Biochemist: The target is a bacterial dinitrogenase iron-molybdenum cofactor biosynthesis protein, possibly just one domain of it.

Target sequence: MRIAVTSTGETLESQIDPRFGRCAYYMIVETDTMDFEVIPNQFAMAAQGAGIQAAQFIISKGVRKIVSGDFGPNSAGILASAGIEMIRVPPGTTVKDAVEMAKSGTQPSSEQPRRIEPMGNPPVPPMYEIHSLKDELDNLKKEIEEIKDLLREIKENR

Starting minibinder: SDEVEEAVDYIIKEDQSPYFLRSFKEFAQEIKDNPDLSLEERLKKSREFFDDYFPDVDKILEMMKKIFQ

Predicted complex (target, then binder):
């Protein structure tokens, strides 16, 4: 299965970063092979919304579980509603140990895992993806108008 | 109604995610569905909501106060 962990470094011997939304790295680990991908956290220096954006990012990775030291209340809500199990580990836990805890197994891996490098530039979107972007924009406009309507109703009930 | 337009336009800058908009709608719906909440309670809930998205919510809360008053 695929799991995500928050890490202070780029190896399985790194410690878990206790900060879900502002960790240094996300590591995506395939527990069957212990192969892993290291992704620098693009939200670490965000002025706002790091935890929410990180939760959305983790959902997009198709993981079953996320391991960290702590989760903010809104991040936890988003991850839970997507069906992602959140696992909290104590300070000083290594990525390797955290992955073993998340497997729910007692069978430690004896293989030496290898780092999977991230893919290069994303491919050019196909035509159906262009149509999907138009639909997404239309949905955003609809959501904005619904928010305005809700706030107008609140104001008028005063 | 200009107060609602001004507040929403200020809050929703071009780079807001679809997840933020969904969460904002759910927040607004919660306030609407709980008409017995005091002004103070509505502002507390607003701070709790917006603090996850913005580093300084004071101006947003002043705009929301105008809507809730």
């Amino acid at each position: 299965m695929r799991i995500a962990v928050t890490s202070t470094g780029e190896t399985l011997e790194s410690q878990i970063d206790p900060r879900f939304g502002r960790c240094a790295y996300y590591m995506i680990v395939e527990t069957d092979t212990m192969d892993f991908e290291v992704i620098p956290n693009q939200f670490a220096m965000a002025a706002q919304g790091a935890g929410i954006q990180a939760a959305q990012f983790i959902i997009s990775k198709g993981v079953r579980k996320i391991v960290s030291g702590d989760f903010g209340p809104n991040s936890a809500g988003i991850l839970a509603s997507a069906g992602i199990e959140m696992i909290r580990v104590p300070p000083g836990t290594t990525v390797k140990d955290a992955v073993e805890m998340a497997k729910s197994g007692t069978q430690p891996s004896s293989e030496q895992p290898r780092r999977i490098e991230p893919m290069g530039n994303p491919p050019v979107p196909p035509m159906y993806e262009i149509h999907s972007l138009k639909d997404e924009l239309d949905n955003l406009k609809k959501e904005i108008e619904e928010i305005k309507d809700l706030l107008r109703e609140i104001k008028e009930n005063r | 109604s200009d107060e609602v337009e001004e507040a929403v336009d200020y809050i929703i800058k071009e780079d807001q995610s679809p997840y933020f908009l969904r969460s904002f709608k759910e927040f607004a719906q919660e306030i609407k569905d709980n008409p017995d909440l005091s002004l103070e309670e509505r502002l507390k809930k607003s701070r709790e909501f917006f603090d996850d998205y913005f580093p300084d919510v004071d101006k947003i809360l002043e705009m929301m106060k105008k809507i809730f008053q």

Where does the binder sit?

Structural biologist: Its first two helices lie along the target's C-terminal helix, against a hydrophobic stripe flanked by charged residues, while its third reaches the target's globular portion. All the structures and binding outcomes here are computed, not measured.

Biochemist: Predicted gain, loss or no change from Glu5→Trp/Leu21→Gly?

Structural biologist: A loss, with no reliable placement of the binder. Glu5, in helix 1, forms salt bridges with target Lys148 and Arg152, and Leu21, in helix 2, covers target Leu140, Ile144 and Ile147. Tryptophan removes the charge and glycine the hydrophobic cover, so either could be responsible.

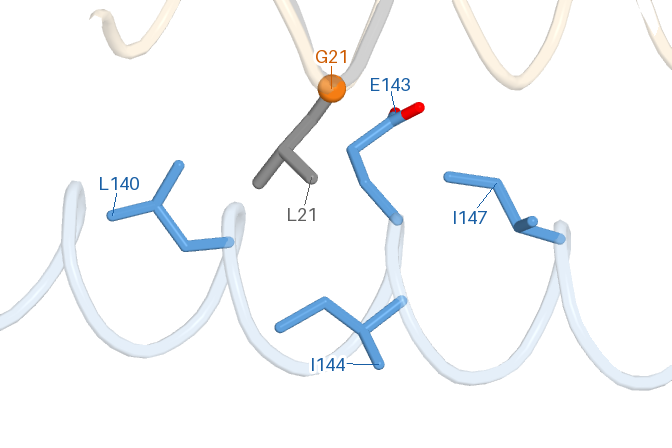
Leu21→Gly laid onto the earlier pose near target Leu140, Glu143, Ile144 and Ile147, with the old side chain gray, the new orange and the target's residues blue. Here and below, any dashes link polar atoms that lie close in one sampled model; the description keeps to bonds found in a majority of the models.

Biochemist: If I order Lys32→Val/Ile67→Leu, should I expect better or worse binding?

Structural biologist: Neither; about the same. In helix 2, valine gives up Lys32's salt bridge to target Glu153 but touches target Leu150, Glu153 and Ile154. Leu67, in helix 4, settles against target Leu151 as the binder shifts. Extra nonpolar contact may offset the lost bridge.

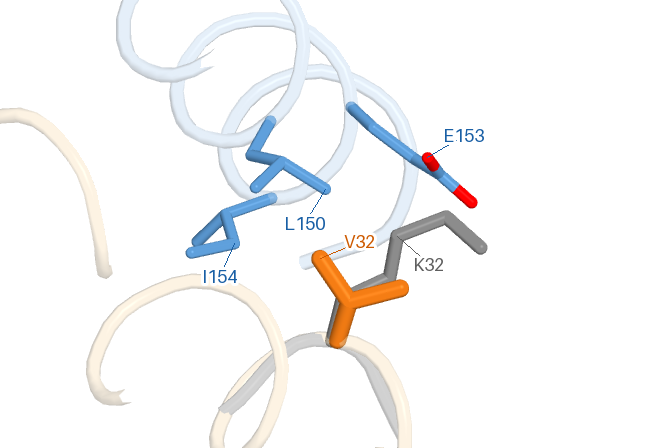
Lys32→Val by target Leu150, Glu153 and Ile154, the old binder overlaid on the new pose.

Biochemist: Characterise the predicted outcome of Asp9→Ser/Lys32→Leu.

Structural biologist: Unchanged binding. Helix 1 loses Asp9's salt bridge to target Lys148, and Leu32 keeps only nonionic contact with target Glu153 and Ile154. The binder moves and picks up target Asp70. Neither bridge looks essential.

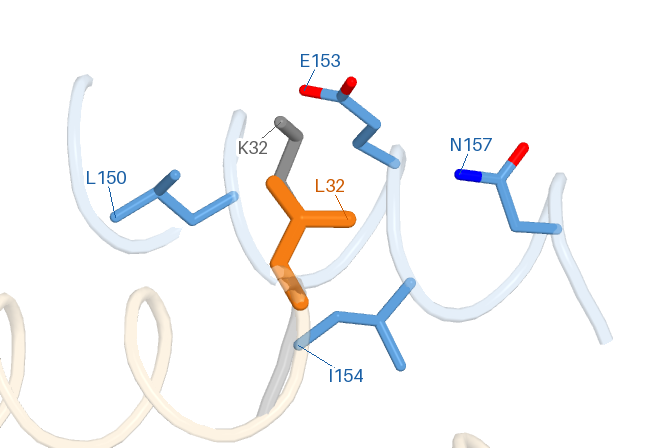
Lys32→Leu by target Leu150, Glu153, Ile154 and Asn157, the old binder overlaid on the new pose.

Biochemist: Gain, loss or no change from Ile12→Thr/Ser23→Trp?

Structural biologist: A predicted gain, making this the working design. Thr12, in helix 1, still meets target Ile144. Ser23, in helix 2, has no lasting contact, whereas tryptophan lies against target Pro18, Gly69, Pro90 and Pro91 and hydrogen-bonds to the backbone of target Gly69 and Val89. The binder repositions, bringing Tyr19 onto target Arg88 and Val89. A broad ring plausibly suits those prolines, though the changes aren't separated.

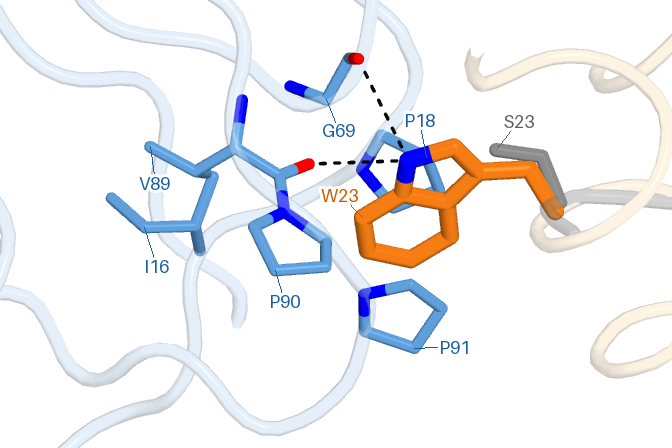
Ser23→Trp among target Ile16, Pro18, Gly69, Val89, Pro90 and Pro91, the old binder overlaid on the new pose.

Biochemist: Would Ser1→Gly/Arg42→Lys bind better or worse than the working design?

Structural biologist: Neither, by prediction. Glycine drops the N-terminal serine's hydrogen bond to target Lys155. In helix 3, Arg42 only grazes target Ile154, and lysine finds no regular partner. Both positions seem peripheral here.

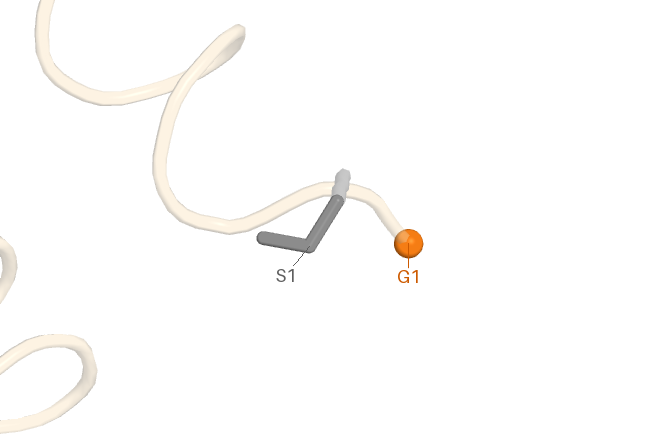
Ser1→Gly, the old binder overlaid on the new pose, with no target residue near enough to draw.

Biochemist: How would you characterise Glu3→Gln/Ile67→Ala?

Structural biologist: Predicted binding is unchanged. In helix 1, glutamine turns Glu3's salt bridge with target Lys155 into a hydrogen bond, which apparently suffices. Ile67 only brushes the target helix, so alanine sacrifices little.

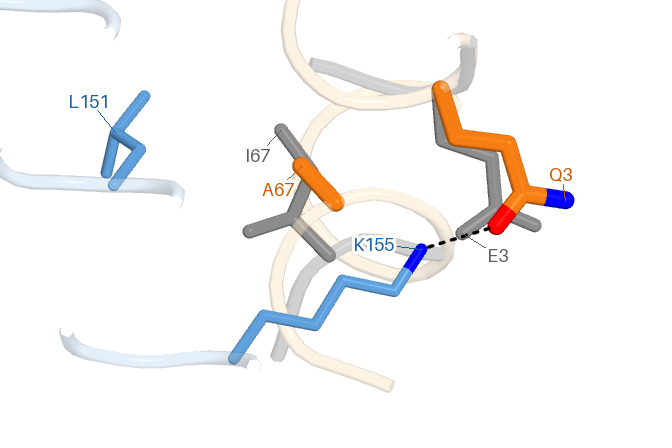
Ile67→Ala and Glu3→Gln near target Leu151 and Lys155.

Biochemist: Gain, loss or no change from Lys32→Ile/Asp52→Lys?

Structural biologist: A predicted loss. Ile32 keeps the nonpolar contacts but not the salt bridge. Asp52, in helix 3, hydrogen-bonds to the backbone of target Phe20, Gly21 and Gly72; lysine loses all that and skims the like-charged target Arg19, and the binder shifts. With valine and leucine tolerated at 32, I suspect Lys52.

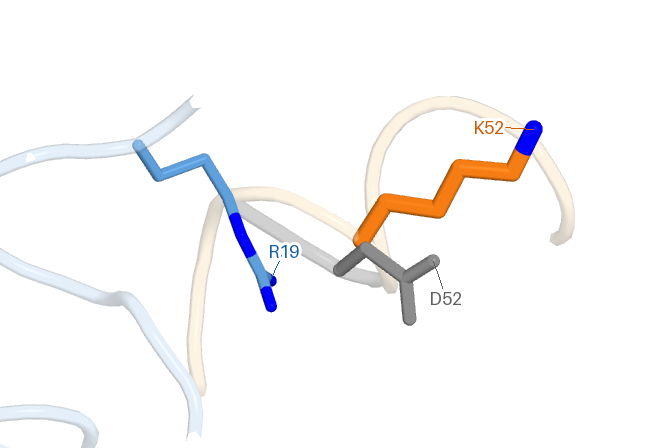
Asp52→Lys near target Arg19, the old binder overlaid on the new pose.

Biochemist: Is Glu3→Lys/Ile31→Gln one to order?

Structural biologist: Predicted binding is far worse, and no dependable pose emerges. Lys3 would face target Lys155 with the same charge, while glutamine puts a polar group where helix 2's Ile31 meets target Ile154. Either could do the damage.

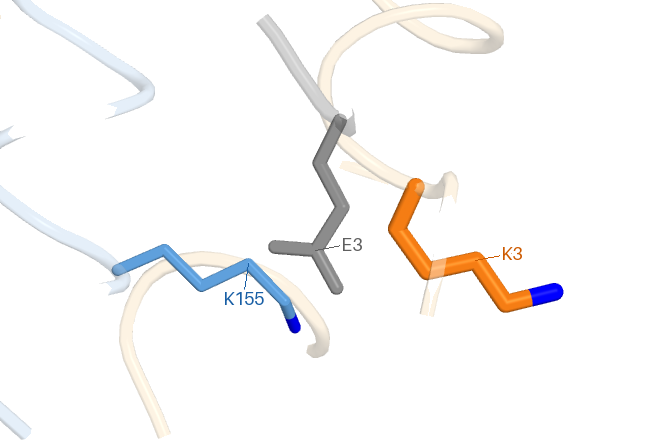
Glu3→Lys beside target Lys155.

Biochemist: Characterise the outcome of Asp9→Leu/Glu26→Met.

Structural biologist: Unchanged binding in the model. Asp9's bridge to target Lys148 again seems dispensable. In helix 2, methionine rests against target Pro91 just as Glu26 does, a contact that presumably needs no charge.

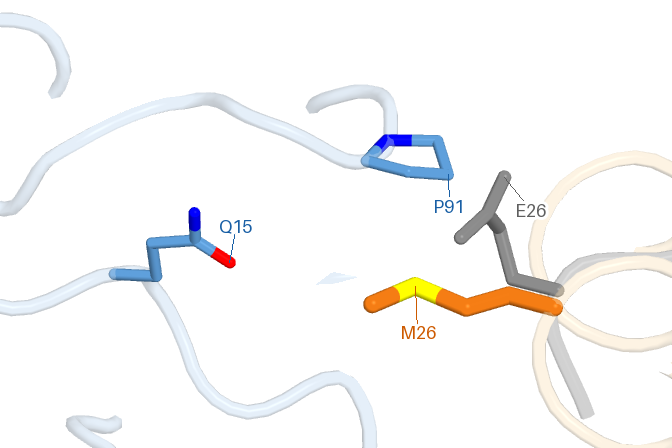
Glu26→Met near target Gln15 and Pro91.

Biochemist: Gain, loss or no change from Trp23→Tyr/Ala28→Leu?

Structural biologist: No predicted change. Tyrosine keeps target Pro18, Gly69 and Pro91 and the hydrogen bond to target Val89, but loses target Pro90 and the other hydrogen bond. In helix 2, Leu28 extends alanine's contact with target Leu150 to target Ile147, Leu151 and Ile154. The effects may cancel, or both may be small.

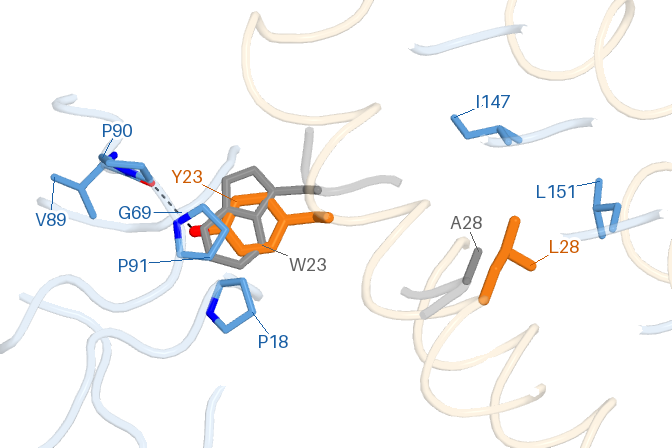
Trp23→Tyr and Ala28→Leu with target Pro18, Gly69, Val89, Pro90, Pro91, Ile147 and Leu151.

Biochemist: Should I expect better or worse binding from Glu3→Asp/Tyr19→Asp?

Structural biologist: About the same. Asp3 preserves the bridge to target Lys155. In helix 2, Asp19 abandons tyrosine's contacts with target Arg88, Val89 and Pro90 and sits near the like-charged target Asp70. The contacts don't explain why that is tolerated.

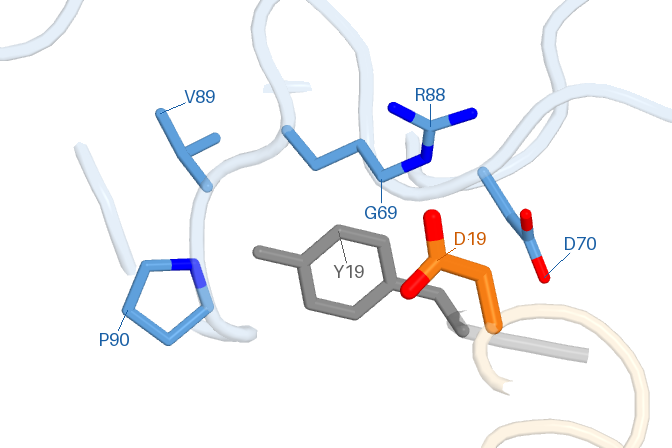
Tyr19→Asp near target Gly69, Asp70, Arg88, Val89 and Pro90.

Biochemist: Characterise the predicted outcome of Thr12→Ile/Gln16→Pro.

Structural biologist: Greatly improved binding, and this becomes the working design. The restored Ile12 meets target Ile144, as threonine does, but is fully hydrophobic. Neither glutamine nor proline at loop position 16 holds the target. Proline may stiffen the approach to helix 2, but the contacts don't account for so large a gain.

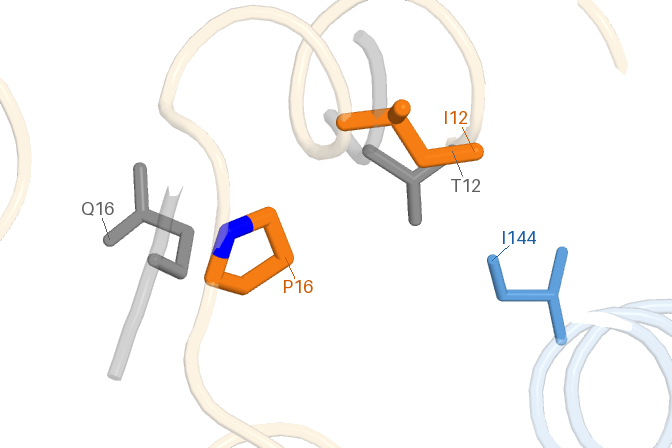
Thr12→Ile and Gln16→Pro, with target Ile144.

Biochemist: Gain, loss or no change from Tyr19→Met/Asp51→Thr?

Structural biologist: A large predicted loss. Methionine keeps none of Tyr19's contacts, and threonine breaks the salt bridge from Asp51, in helix 3, to target Arg22. The binder shifts, losing hydrogen bonds to target Asp70. Since aspartate is tolerated at 19, position 51 is the likelier cause.

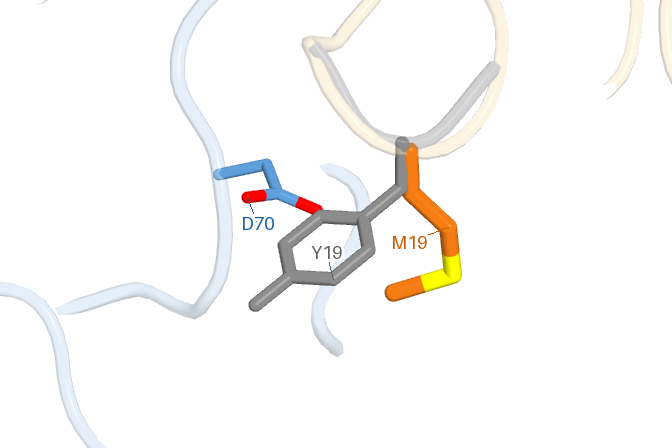
Tyr19→Met near target Asp70, the old binder overlaid on the new pose.

Biochemist: Would an order of Ser1→Gly/Asp56→Asn get me a better or worse binder?

Structural biologist: Worse; predicted binding drops. Serine and glycine at position 1 both just graze the target, and loop position 56 has no persistent contact either way. Binder Tyr53 slips off target Gly72, but the cause is unclear.

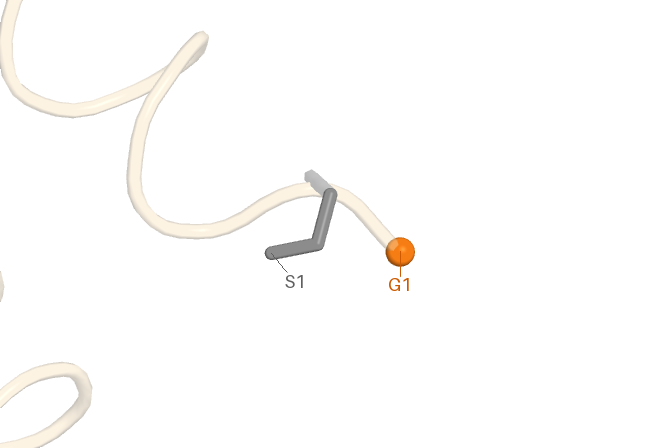
Ser1→Gly, the old binder overlaid on the new pose, with no target residue in drawing range.

Biochemist: And how would you characterise Ser1→Gly/Asp51→Thr?

Structural biologist: Severely impaired binding, by prediction. Gly1 remains marginal, while Thr51 only skims target Arg22 and Gly49, with no salt bridge. Binder Glu48 also loses its bridge to target Arg19. Both Thr51 variants fall steeply, suggesting this arginine-bearing loop favors an acid, though Gly1 may contribute here.

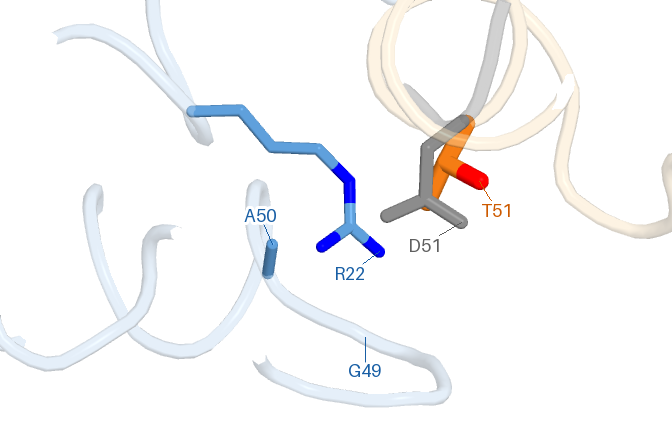
Asp51→Thr near target Arg22, Gly49 and Ala50.

Biochemist: Gain, loss or no change from Glu3→Asp/Arg42→Phe?

Structural biologist: A large predicted loss. Asp3 retains its bridge to target Lys155 and is tolerated alongside Asp19, which points to Phe42. It removes Arg42's like-charge approach to target Arg158 but finds no partner, and binder Phe68 comes off target Ile154. The ring may disturb the binder's own packing.

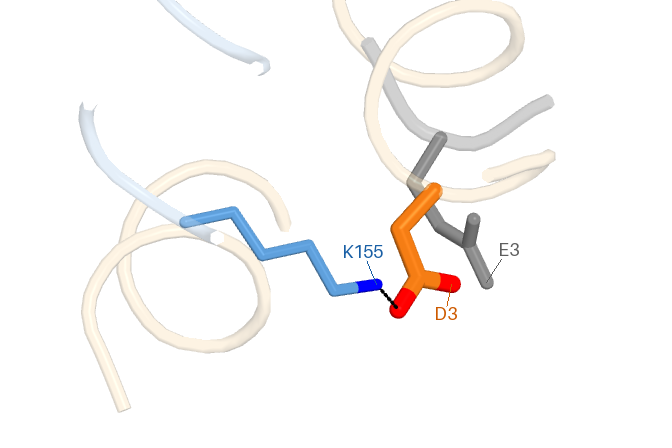
Glu3→Asp beside target Lys155.

Biochemist: Should I expect better or worse from Arg42→Lys/Gln69→His?

Structural biologist: Better; predicted binding improves, and both changes are kept. Lys42 no longer crowds target Arg158 with positive charge. At the binder's C-terminus, Gln69 only brushes that arginine, whereas His69 and Lys66 both make backbone hydrogen bonds to it. Lys42 brings no gain in its earlier pairing, so histidine or the combination may be responsible.

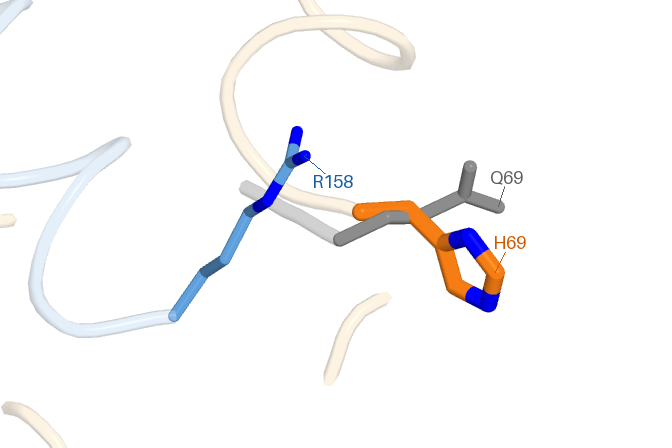
Gln69→His beside target Arg158.

Biochemist: Which design is best overall?

Structural biologist: That one, carrying Gln16→Pro/Ser23→Trp/Arg42→Lys/Gln69→His relative to the start. It is predicted to bind far better than the starting design, with a confidently modelled interface.

Final sequence: SDEVEEAVDYIIKEDPSPYFLRWFKEFAQEIKDNPDLSLEEKLKKSREFFDDYFPDVDKILEMMKKIFH

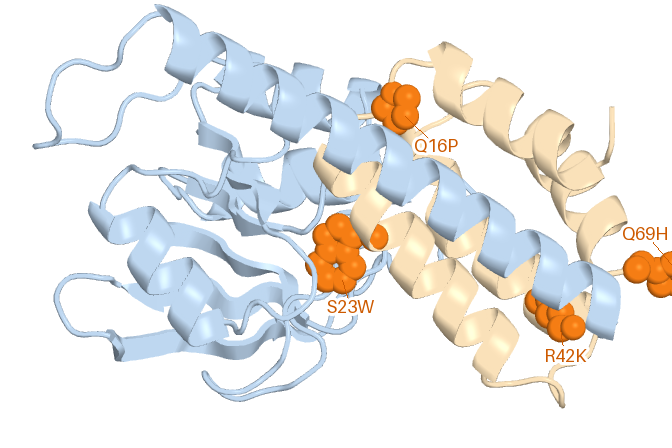
The final complex, target pale blue and binder pale orange, with side chains that differ from the start as orange spheres.

Biochemist: So what does this target want from a binder?

Structural biologist: The predictions favor covering two surfaces. Along the target's C-terminal helix, they favor hydrophobic side chains at binder positions 12, 21 and 31, with Glu5 facing target Lys148 and Arg152, and an acid or amide at 3 facing target Lys155. On the globular portion, they favor an aromatic hydrogen-bond donor at 23 against the target's prolines, Asp51 opposite target Arg22, and Asp52 against the target's loop backbone. Pro16, Lys42 and His69 accompany gains, while binder positions 9, 26, 32 and 67 look permissive.

The predictions disfavor lysine at 3 or 52, threonine at 51, phenylalanine at 42, and stripping hydrophobic side chains from 21 or 31. Tryptophan at 5 and the Gly1/Asn56 pair are also suspect. Every change comes with a partner, so each assignment remains an inference.